Interviewer: The starting design is a 74-residue minibinder: NLEGLSGEERRKAIAREEAKARGRARARAGLAPLRPELIRRGIDTRSKLALPLALSVKAFFTRQRNRVIREINQ

Its target is a bacterial acyl carrier protein: MSAEIEAKVIKIVGDQLNVDESEINPDSSFVDDLGADSLDTVELVMAFEEEFDIEIPDDDAESIQTVQNAIDYIASKTE

Computed backbone of the complex, before any changes:
């Protein structure tokens, strides 16, 4: 299942935003809940691209606003 | 000779991975000055104006990276 993807996404988010992984949930919004700004969001997208070896176009990146959005997107591109 | 072709393909694969890493580093470097510039201009970095600007920086360096990868594949 995508538990491995979830764990990697949560680690990346925690590392990039300096947030404890225990405070990160699938429904967490990067901007609203985790303190990211728009620049941080793009940095996260690039970190996801690196970890999972995918390319995330601008339109898709705009829809990645929560941890779950990222997990779902990555799963759709890696399965 | 299949061994020679395998060696060249392995070197190309390494070069592609290096180009990907350099492209990401350049994109991050390109993003770094954007935040202070937006702040200097009084633009909220959480706003819908900031997101497309940040994405355009990423897109520019992604296109440059892909151009390099195409050259390596040639």
């Amino acid at each position: 299942m995508s538990a491995e993807i979830e764990a990697k996404v949560i680690k990346i988010v925690g590392d990039q935003l300096n947030v404890d992984e225990s405070e990160i949930n699938p429904d967490s919004s990067f901007v609203d809940d985790l303190g990211a700004d728009s620049l941080d969001t793009v940095e996260l997208v690039m970190a996801f691209e690196e970890e999972f070896d995918i390319e995330i176009p601008d339109d898709d990146a705009e829809s990645i606003q929560t941890v779950q959005n990222a997990i779902d997107y990555i799963a759709s591109k890696t399965e | 000779n299949l061994e020679g072709l395998s060696g060249e393909e392995r070197r190309k694969a390494i070069a592609r991975e290096e180009a990907k890493a350099r492209g990401r580093a350049r994109a991050r470097a390109g993003l770094a000055p954007l935040r202070p510039e937006l702040i200097r201009r009084g633009i909220d970095t959480r706003s819908k104006l900031a997101l497309p600007l940040a994405l355009s920086v990423k897109a520019f360096f992604t296109r440059q990276r892909n151009r390099v990868i195409r050259e390596i594949n040639q």

How does the binder sit?

Designer: Two helices and their connecting loop lie against the target. Binder Leu31, Leu34, Ala54, Leu55 and Lys58 cover a hydrophobic patch around target Leu39, Val42 and Met46, while binder arginines and lysines pair with the surrounding acidic residues. These structures are modeled, and every verdict on binding is a prediction drawn from them, not a measurement.

Interviewer: What does L34P do in the binder's first helix?

Designer: It makes a far poorer predicted binder. Leu34 rests against target Leu39, whereas the mutant has no reliable placement. Proline probably both removes that packing and distorts the helix. The starting design remains the template, the one each mutant is built on.

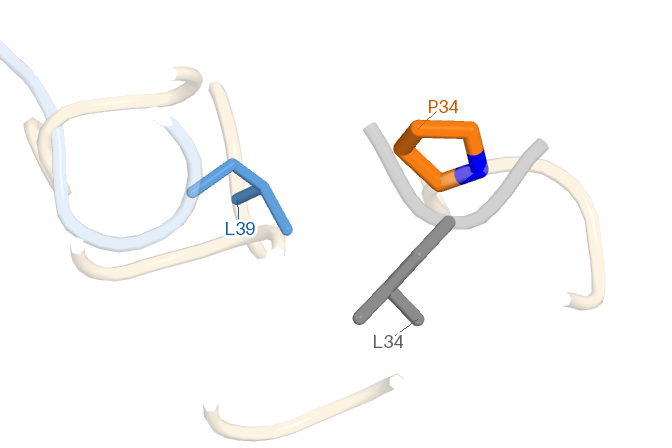
L34P laid onto the template's pose, with the old side chain gray, the new one orange and target Leu39 blue. Dashes in these pictures mark polar contacts in a single prediction; the discussion ignores those that don't recur across predictions.

Interviewer: And G7P with N73D?

Designer: Predicted binding is about the same, so neither is kept. These positions lie near opposite ends of the binder chain and make no lasting target contact before or after, which may explain their tolerance.

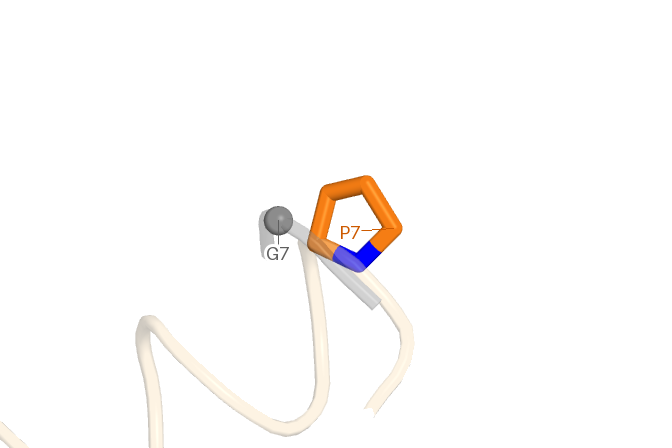
G7P, with no target residue near enough to draw.

Interviewer: What about L55Y, in the second helix?

Designer: That mutant is a poorer predicted binder. Leu55 fits against target Val42, Asp58 and Glu62, and with tyrosine no dependable pose emerges. The larger, stiffer ring may not fit that space.

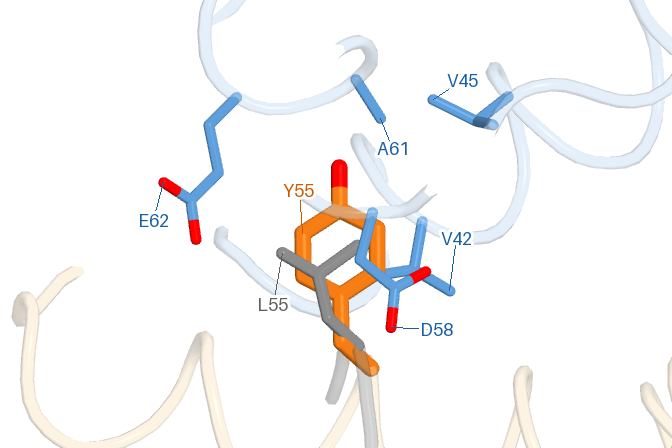
L55Y with target Val42, Val45, Asp58, Ala61 and Glu62.

Interviewer: How do T45N, A59R and N66E fare together?

Designer: They give a far poorer predicted binder, with an uncertain pose. In the template, loop residue Thr45 hydrogen-bonds to target Asp37, touches Leu39 and pairs its backbone with Ser38. Binder Ala59 and Asn66 only graze target Asp58 and Glu55, respectively. A disturbed loop is plausible, but the mutations cannot be separated.

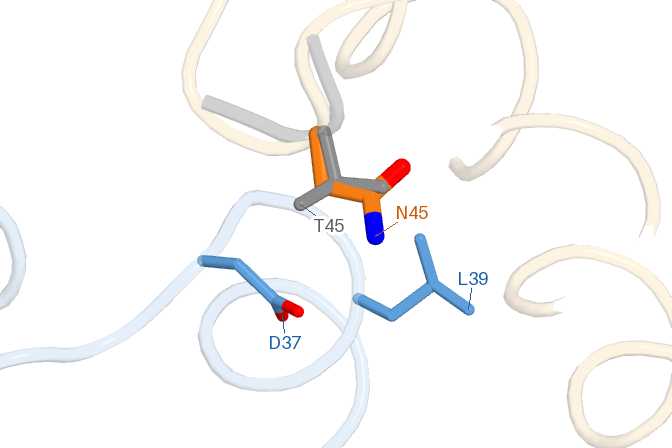
T45N beside target Asp37 and Leu39.

Interviewer: What happens with G23F and R24N?

Designer: The result is a better predicted binder and becomes the template. Binder Arg24's packing and salt bridge with target Glu50 give way to a hydrogen bond from Asn24, and binder Thr62 leaves target Glu55. Phe23, like the glycine, has no steady target contact. The contacts don't explain the gain, though replacing glycine may stabilize the first helix.

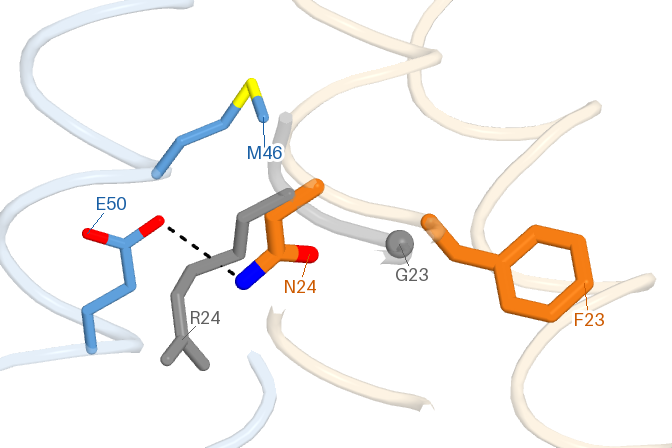
G23F and R24N with target Met46 and Glu50.

Interviewer: And L31F on that template?

Designer: It is a far poorer predicted binder. Leu31 here contacts target Val42, while phenylalanine also reaches Leu39, Glu43 and Met46. Some contacts form elsewhere, but binder Asn24 loses its hydrogen bond, and Ala27 and Thr45 lose packing. The ring may shift the binder's seating, so touching more need not mean fitting better.

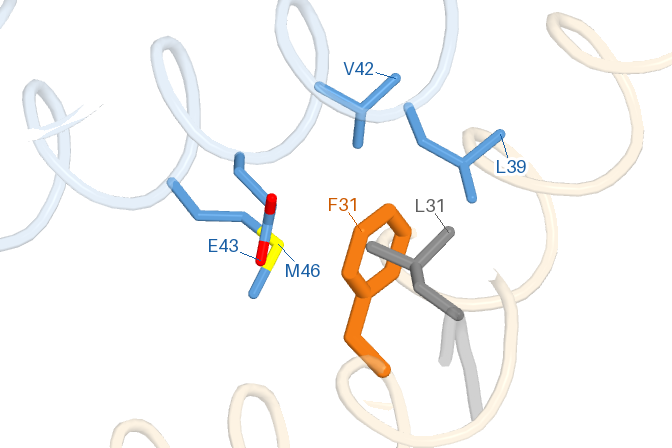
L31F among target Leu39, Val42, Glu43 and Met46.

Interviewer: What about L31V?

Designer: This one is a comparable predicted binder, and the template keeps leucine. Valine holds target Val42 and adds Met46, while other contacts come and go. A smaller aliphatic side chain seems acceptable in this setting.

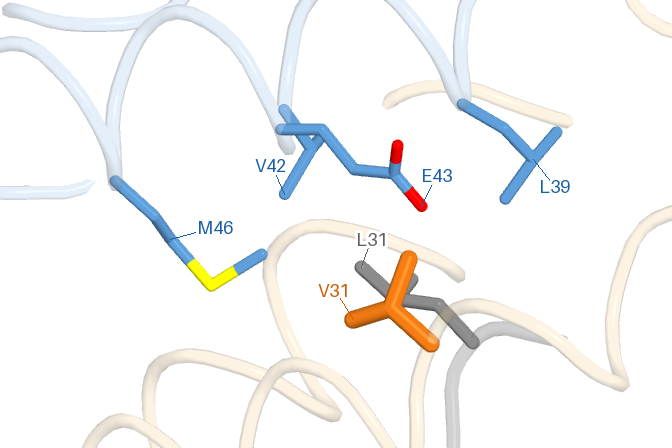
L31V among target Leu39, Val42, Glu43 and Met46.

Interviewer: What comes of E17D with R35V?

Designer: A poorer predicted binder. Binder position 17 has no steady contact either way. Val35 still touches target Leu39 but cannot make Arg35's salt bridges to target Asp37 and Asp40, and binder Leu34 and Thr45 also lose contacts there. The missing positive charge is the likelier cause, though it isn't isolated.

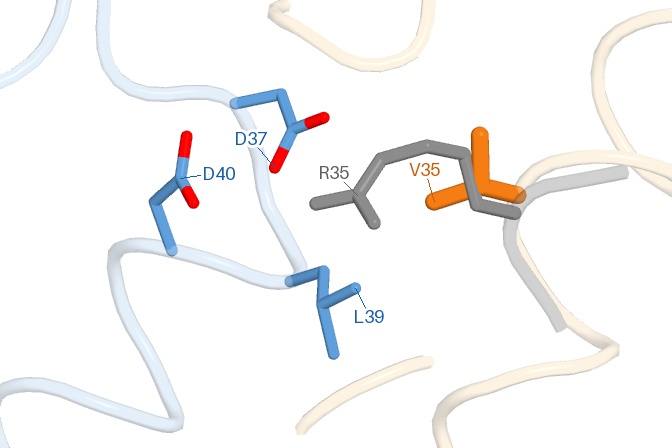
R35V with target Asp37, Leu39 and Asp40.

Interviewer: And L38S?

Designer: Serine there makes a far poorer predicted binder, with no convincing pose. Binder Leu38 only brushes target Leu39, so direct contact hardly explains it. The leucine may instead support the binder's own fold as the first helix approaches the loop.

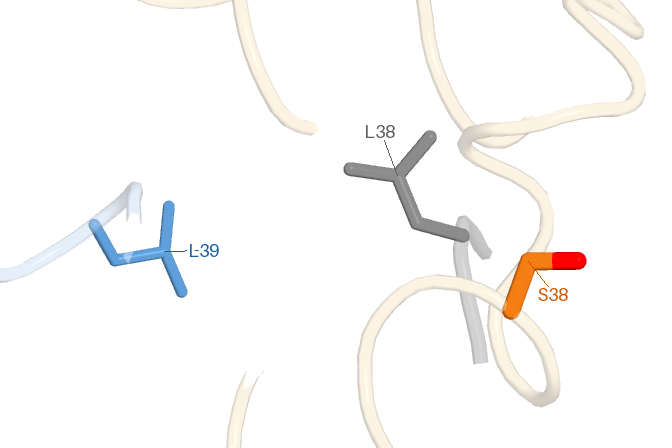
L38S near target Leu39.

Interviewer: How about L31K, L38R and R46M?

Designer: This mutant is a far poorer predicted binder and cannot be placed reliably. In the template, Leu31 meets target Val42, Leu38 skims Leu39, and Arg46 lies against target Val31 and Asp37. Charges beside the hydrophobic patch may be costly even on an acidic target, although the loop mutation could also contribute.

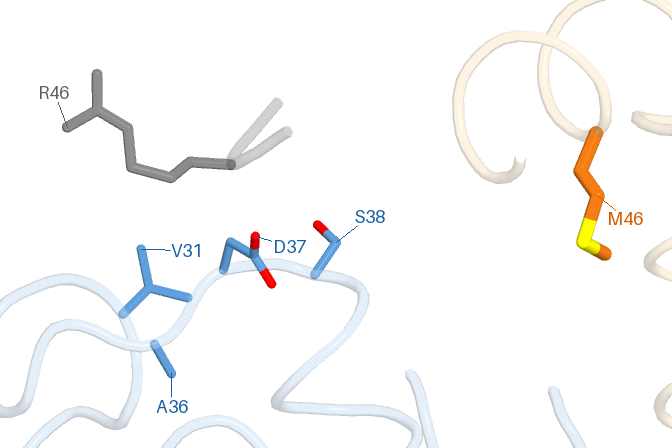
R46M laid onto the template's pose, with target Val31, Ala36, Asp37 and Ser38.

Interviewer: What do L34K, R35N and L38F do?

Designer: Together they yield a far poorer predicted binder, without a trustworthy pose. All three original residues border target Leu39, and Arg35 also bridges to target Asp37 and Asp40. Packing and charge pairing probably both suffer, but no single mutation can be blamed.

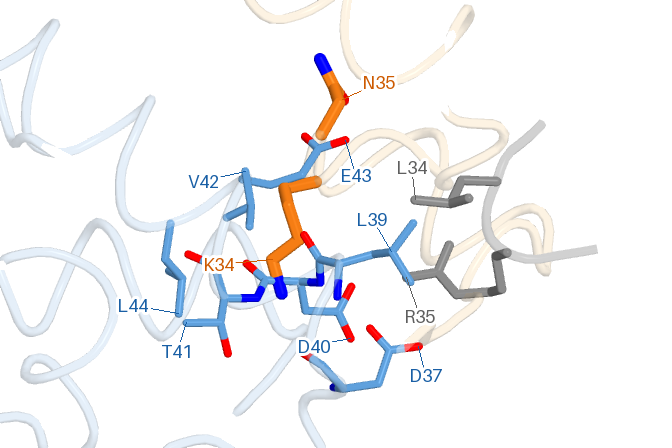
L34K and R35N laid onto the template's pose, near target Asp37, Leu39, Asp40 and Glu43.

Interviewer: And K20R, R28L and R46L?

Designer: That is also a far poorer predicted binder, and its placement is unresolved. K20R preserves the charge that pairs with target Asp53. The leucines, however, replace Arg28, which meets target Met46 and Glu50, and Arg46, which meets target Val31 and Asp37. Losing positive charge against this acidic surface may be the problem.

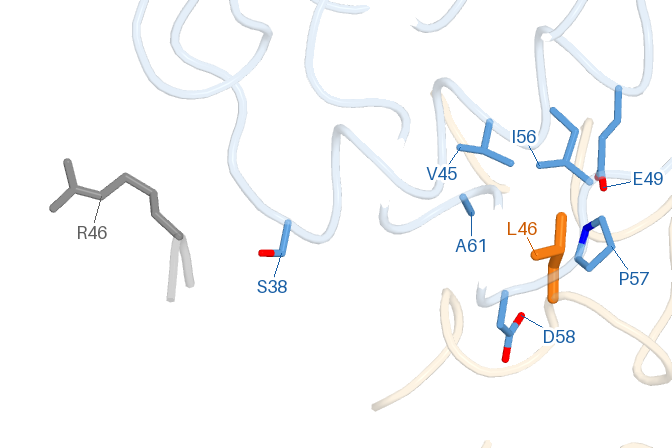
R46L laid onto the template's pose, with target residues including Ser38, Val45, Glu49 and Asp58.

Interviewer: What about E17D, R28Y and T45K?

Designer: The combination is a poorer predicted binder. Binder position 17 stays out of contact. Tyr28 lies against target Glu43 and Met46 but lacks the arginine's salt bridge to Glu50. Lys45 keeps the backbone bonds to target Ser38 but loses threonine's hydrogen bond to Asp37 and its contact with Leu39. Either site could be responsible.

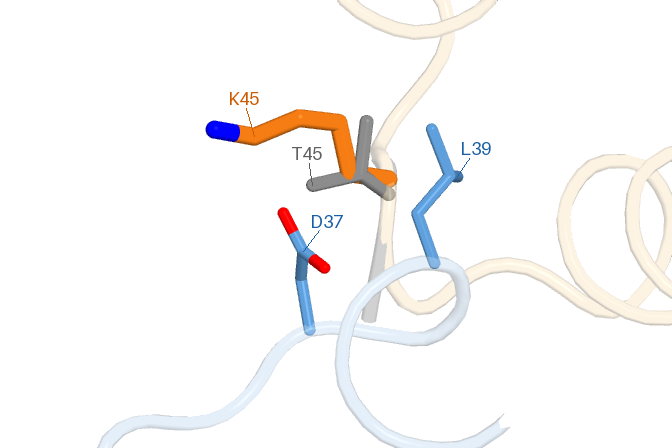
T45K beside target Asp37 and Leu39.

Interviewer: How do N24R, L49P and P52R turn out?

Designer: They make a far better predicted binder, which becomes the template. The restored Arg24 trades a hydrogen bond for a salt bridge with target Glu50 and lies across Met46 and Ala47. Where Pro52 had no steady contact, Arg52 pairs with target Glu62. Position 49 stays off the target, while binder Leu51 gains contacts with target Ser38 and Thr41, and binder Arg28 and Thr45 lose some. The new charge pairs may help, as may having proline nearer the second helix's start, where it is better tolerated. Their shares are unknown.

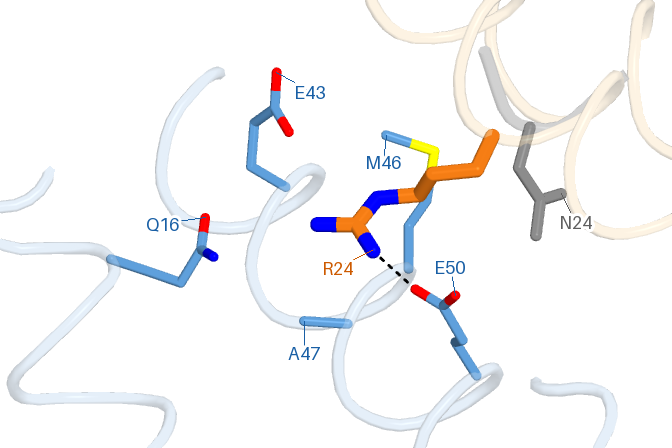
N24R with target Gln16, Glu43, Met46, Ala47 and Glu50.

Interviewer: What does E17R do?

Designer: It leaves predicted binding essentially unchanged and is not kept. Neither side chain holds a target contact, so extra positive charge seems to offer little without a partner.

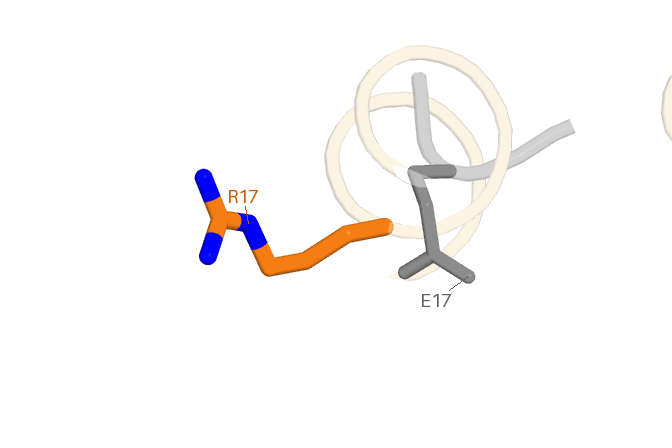
E17R, with no target residue near enough to draw.

Interviewer: And K48D?

Designer: It is a similar predicted binder, so the template stands. Lys48's glancing contact with target Gln65 disappears, as does the bridge from binder Arg52 to target Glu62. That cautions against crediting the earlier gain to this bridge alone.

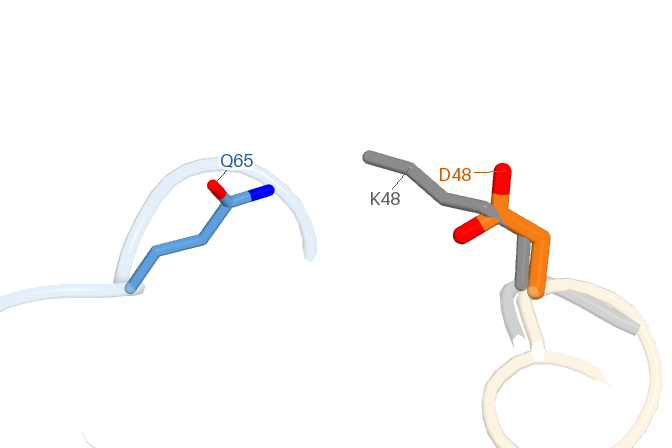
K48D near target Gln65.

Interviewer: What about F60Y?

Designer: Tyrosine gives a better predicted binder and is carried forward. Neither ring at this second-helix position steadily touches the target. Elsewhere, binder Arg28 regains its bridge to target Glu50 and Thr45 its hydrogen bond to target Asp37, while binder Ala27 leaves target Met46. The effect is presumably indirect, perhaps through how the helices settle.

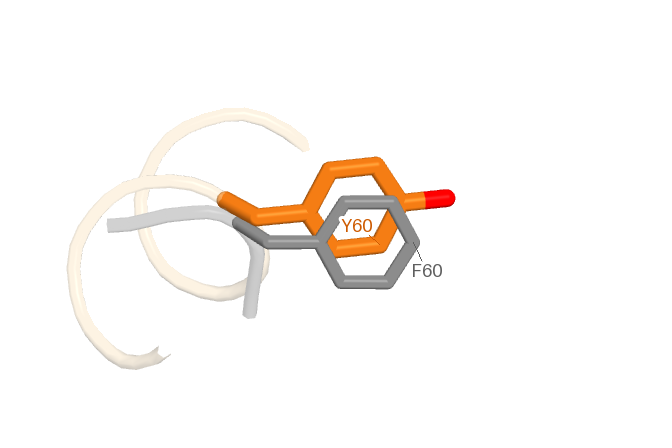
F60Y, with no target residue near enough to draw.

Interviewer: How does E17Q fare with L31V?

Designer: The pair makes a poorer predicted binder. Gln17 removes a like-charge approach to target Asp53, but Val31 touches target Leu39 in place of leucine's Val42 and Met46. Binder Leu51 also loses its hydrogen bond to target Ser38. Valine was tolerated earlier, so either its effect depends on the template or Gln17 contributes.

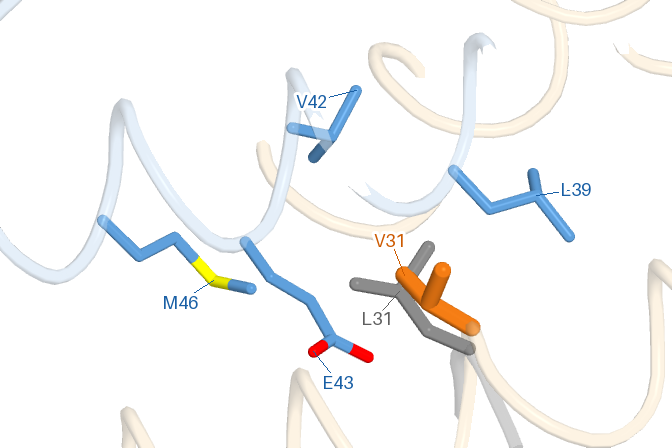
L31V with target Leu39, Val42, Glu43 and Met46.

Interviewer: And R28N with L38I?

Designer: This mutant is a poorer predicted binder. Asn28 scarcely reaches the target, giving up Arg28's salt bridges to target Glu43 and Glu50. Ile38, like leucine, only grazes target Leu39, and binder Thr45 and Leu51 lose hydrogen bonds. The lost bridges are a reasonable explanation, but isoleucine could also unsettle the fold.

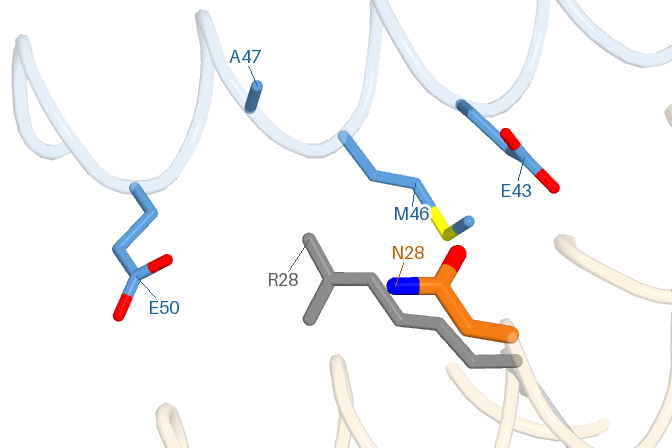
R28N with target Glu43, Met46, Ala47 and Glu50.

Interviewer: Which design comes out best overall?

Designer: The one carrying G23F, L49P, P52R and F60Y, with position 24 back to arginine. It is a far better predicted binder than the start, with a confidently modeled interface. Its sequence is: NLEGLSGEERRKAIAREEAKARFRARARAGLAPLRPELIRRGIDTRSKPALRLALSVKAYFTRQRNRVIREINQ

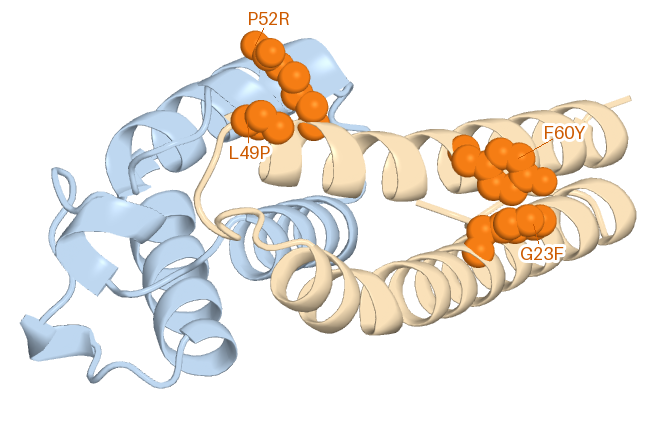
The final complex, with the target pale blue, the binder pale orange and side chains that differ from the start as orange spheres.

Interviewer: So what does this target want from a binder?

Designer: The predictions favor a hydrophobic center ringed by well-placed positive charges. Binder leucines 31, 34 and 55 cover target Leu39, Val42 and Met46, and Leu38 seems to support them. Binder Lys58 lies along that patch and reaches target Glu49. In the loop, Thr45 hydrogen-bonds to target Asp37 and Ser38, with Arg46 packed alongside.

Around the rim, they favor long basic side chains on the binder: Arg35 for target Asp37 and Asp40, Arg28 for Glu43 and Glu50, Arg24 for Glu50, Lys20 for Asp53, Arg52 for Glu62 and Arg65 for Glu55, although none of these is changed alone. Phe23, Pro49 and Tyr60 accompany the gains without steady target contact, so the binder's own structure probably matters too.

They disfavor phenylalanine at 31, tyrosine at 55, proline at 34 and serine at 38, along with combinations that put charge into the hydrophobic center, replace Thr45 or remove the arginines at 28, 35 or 46.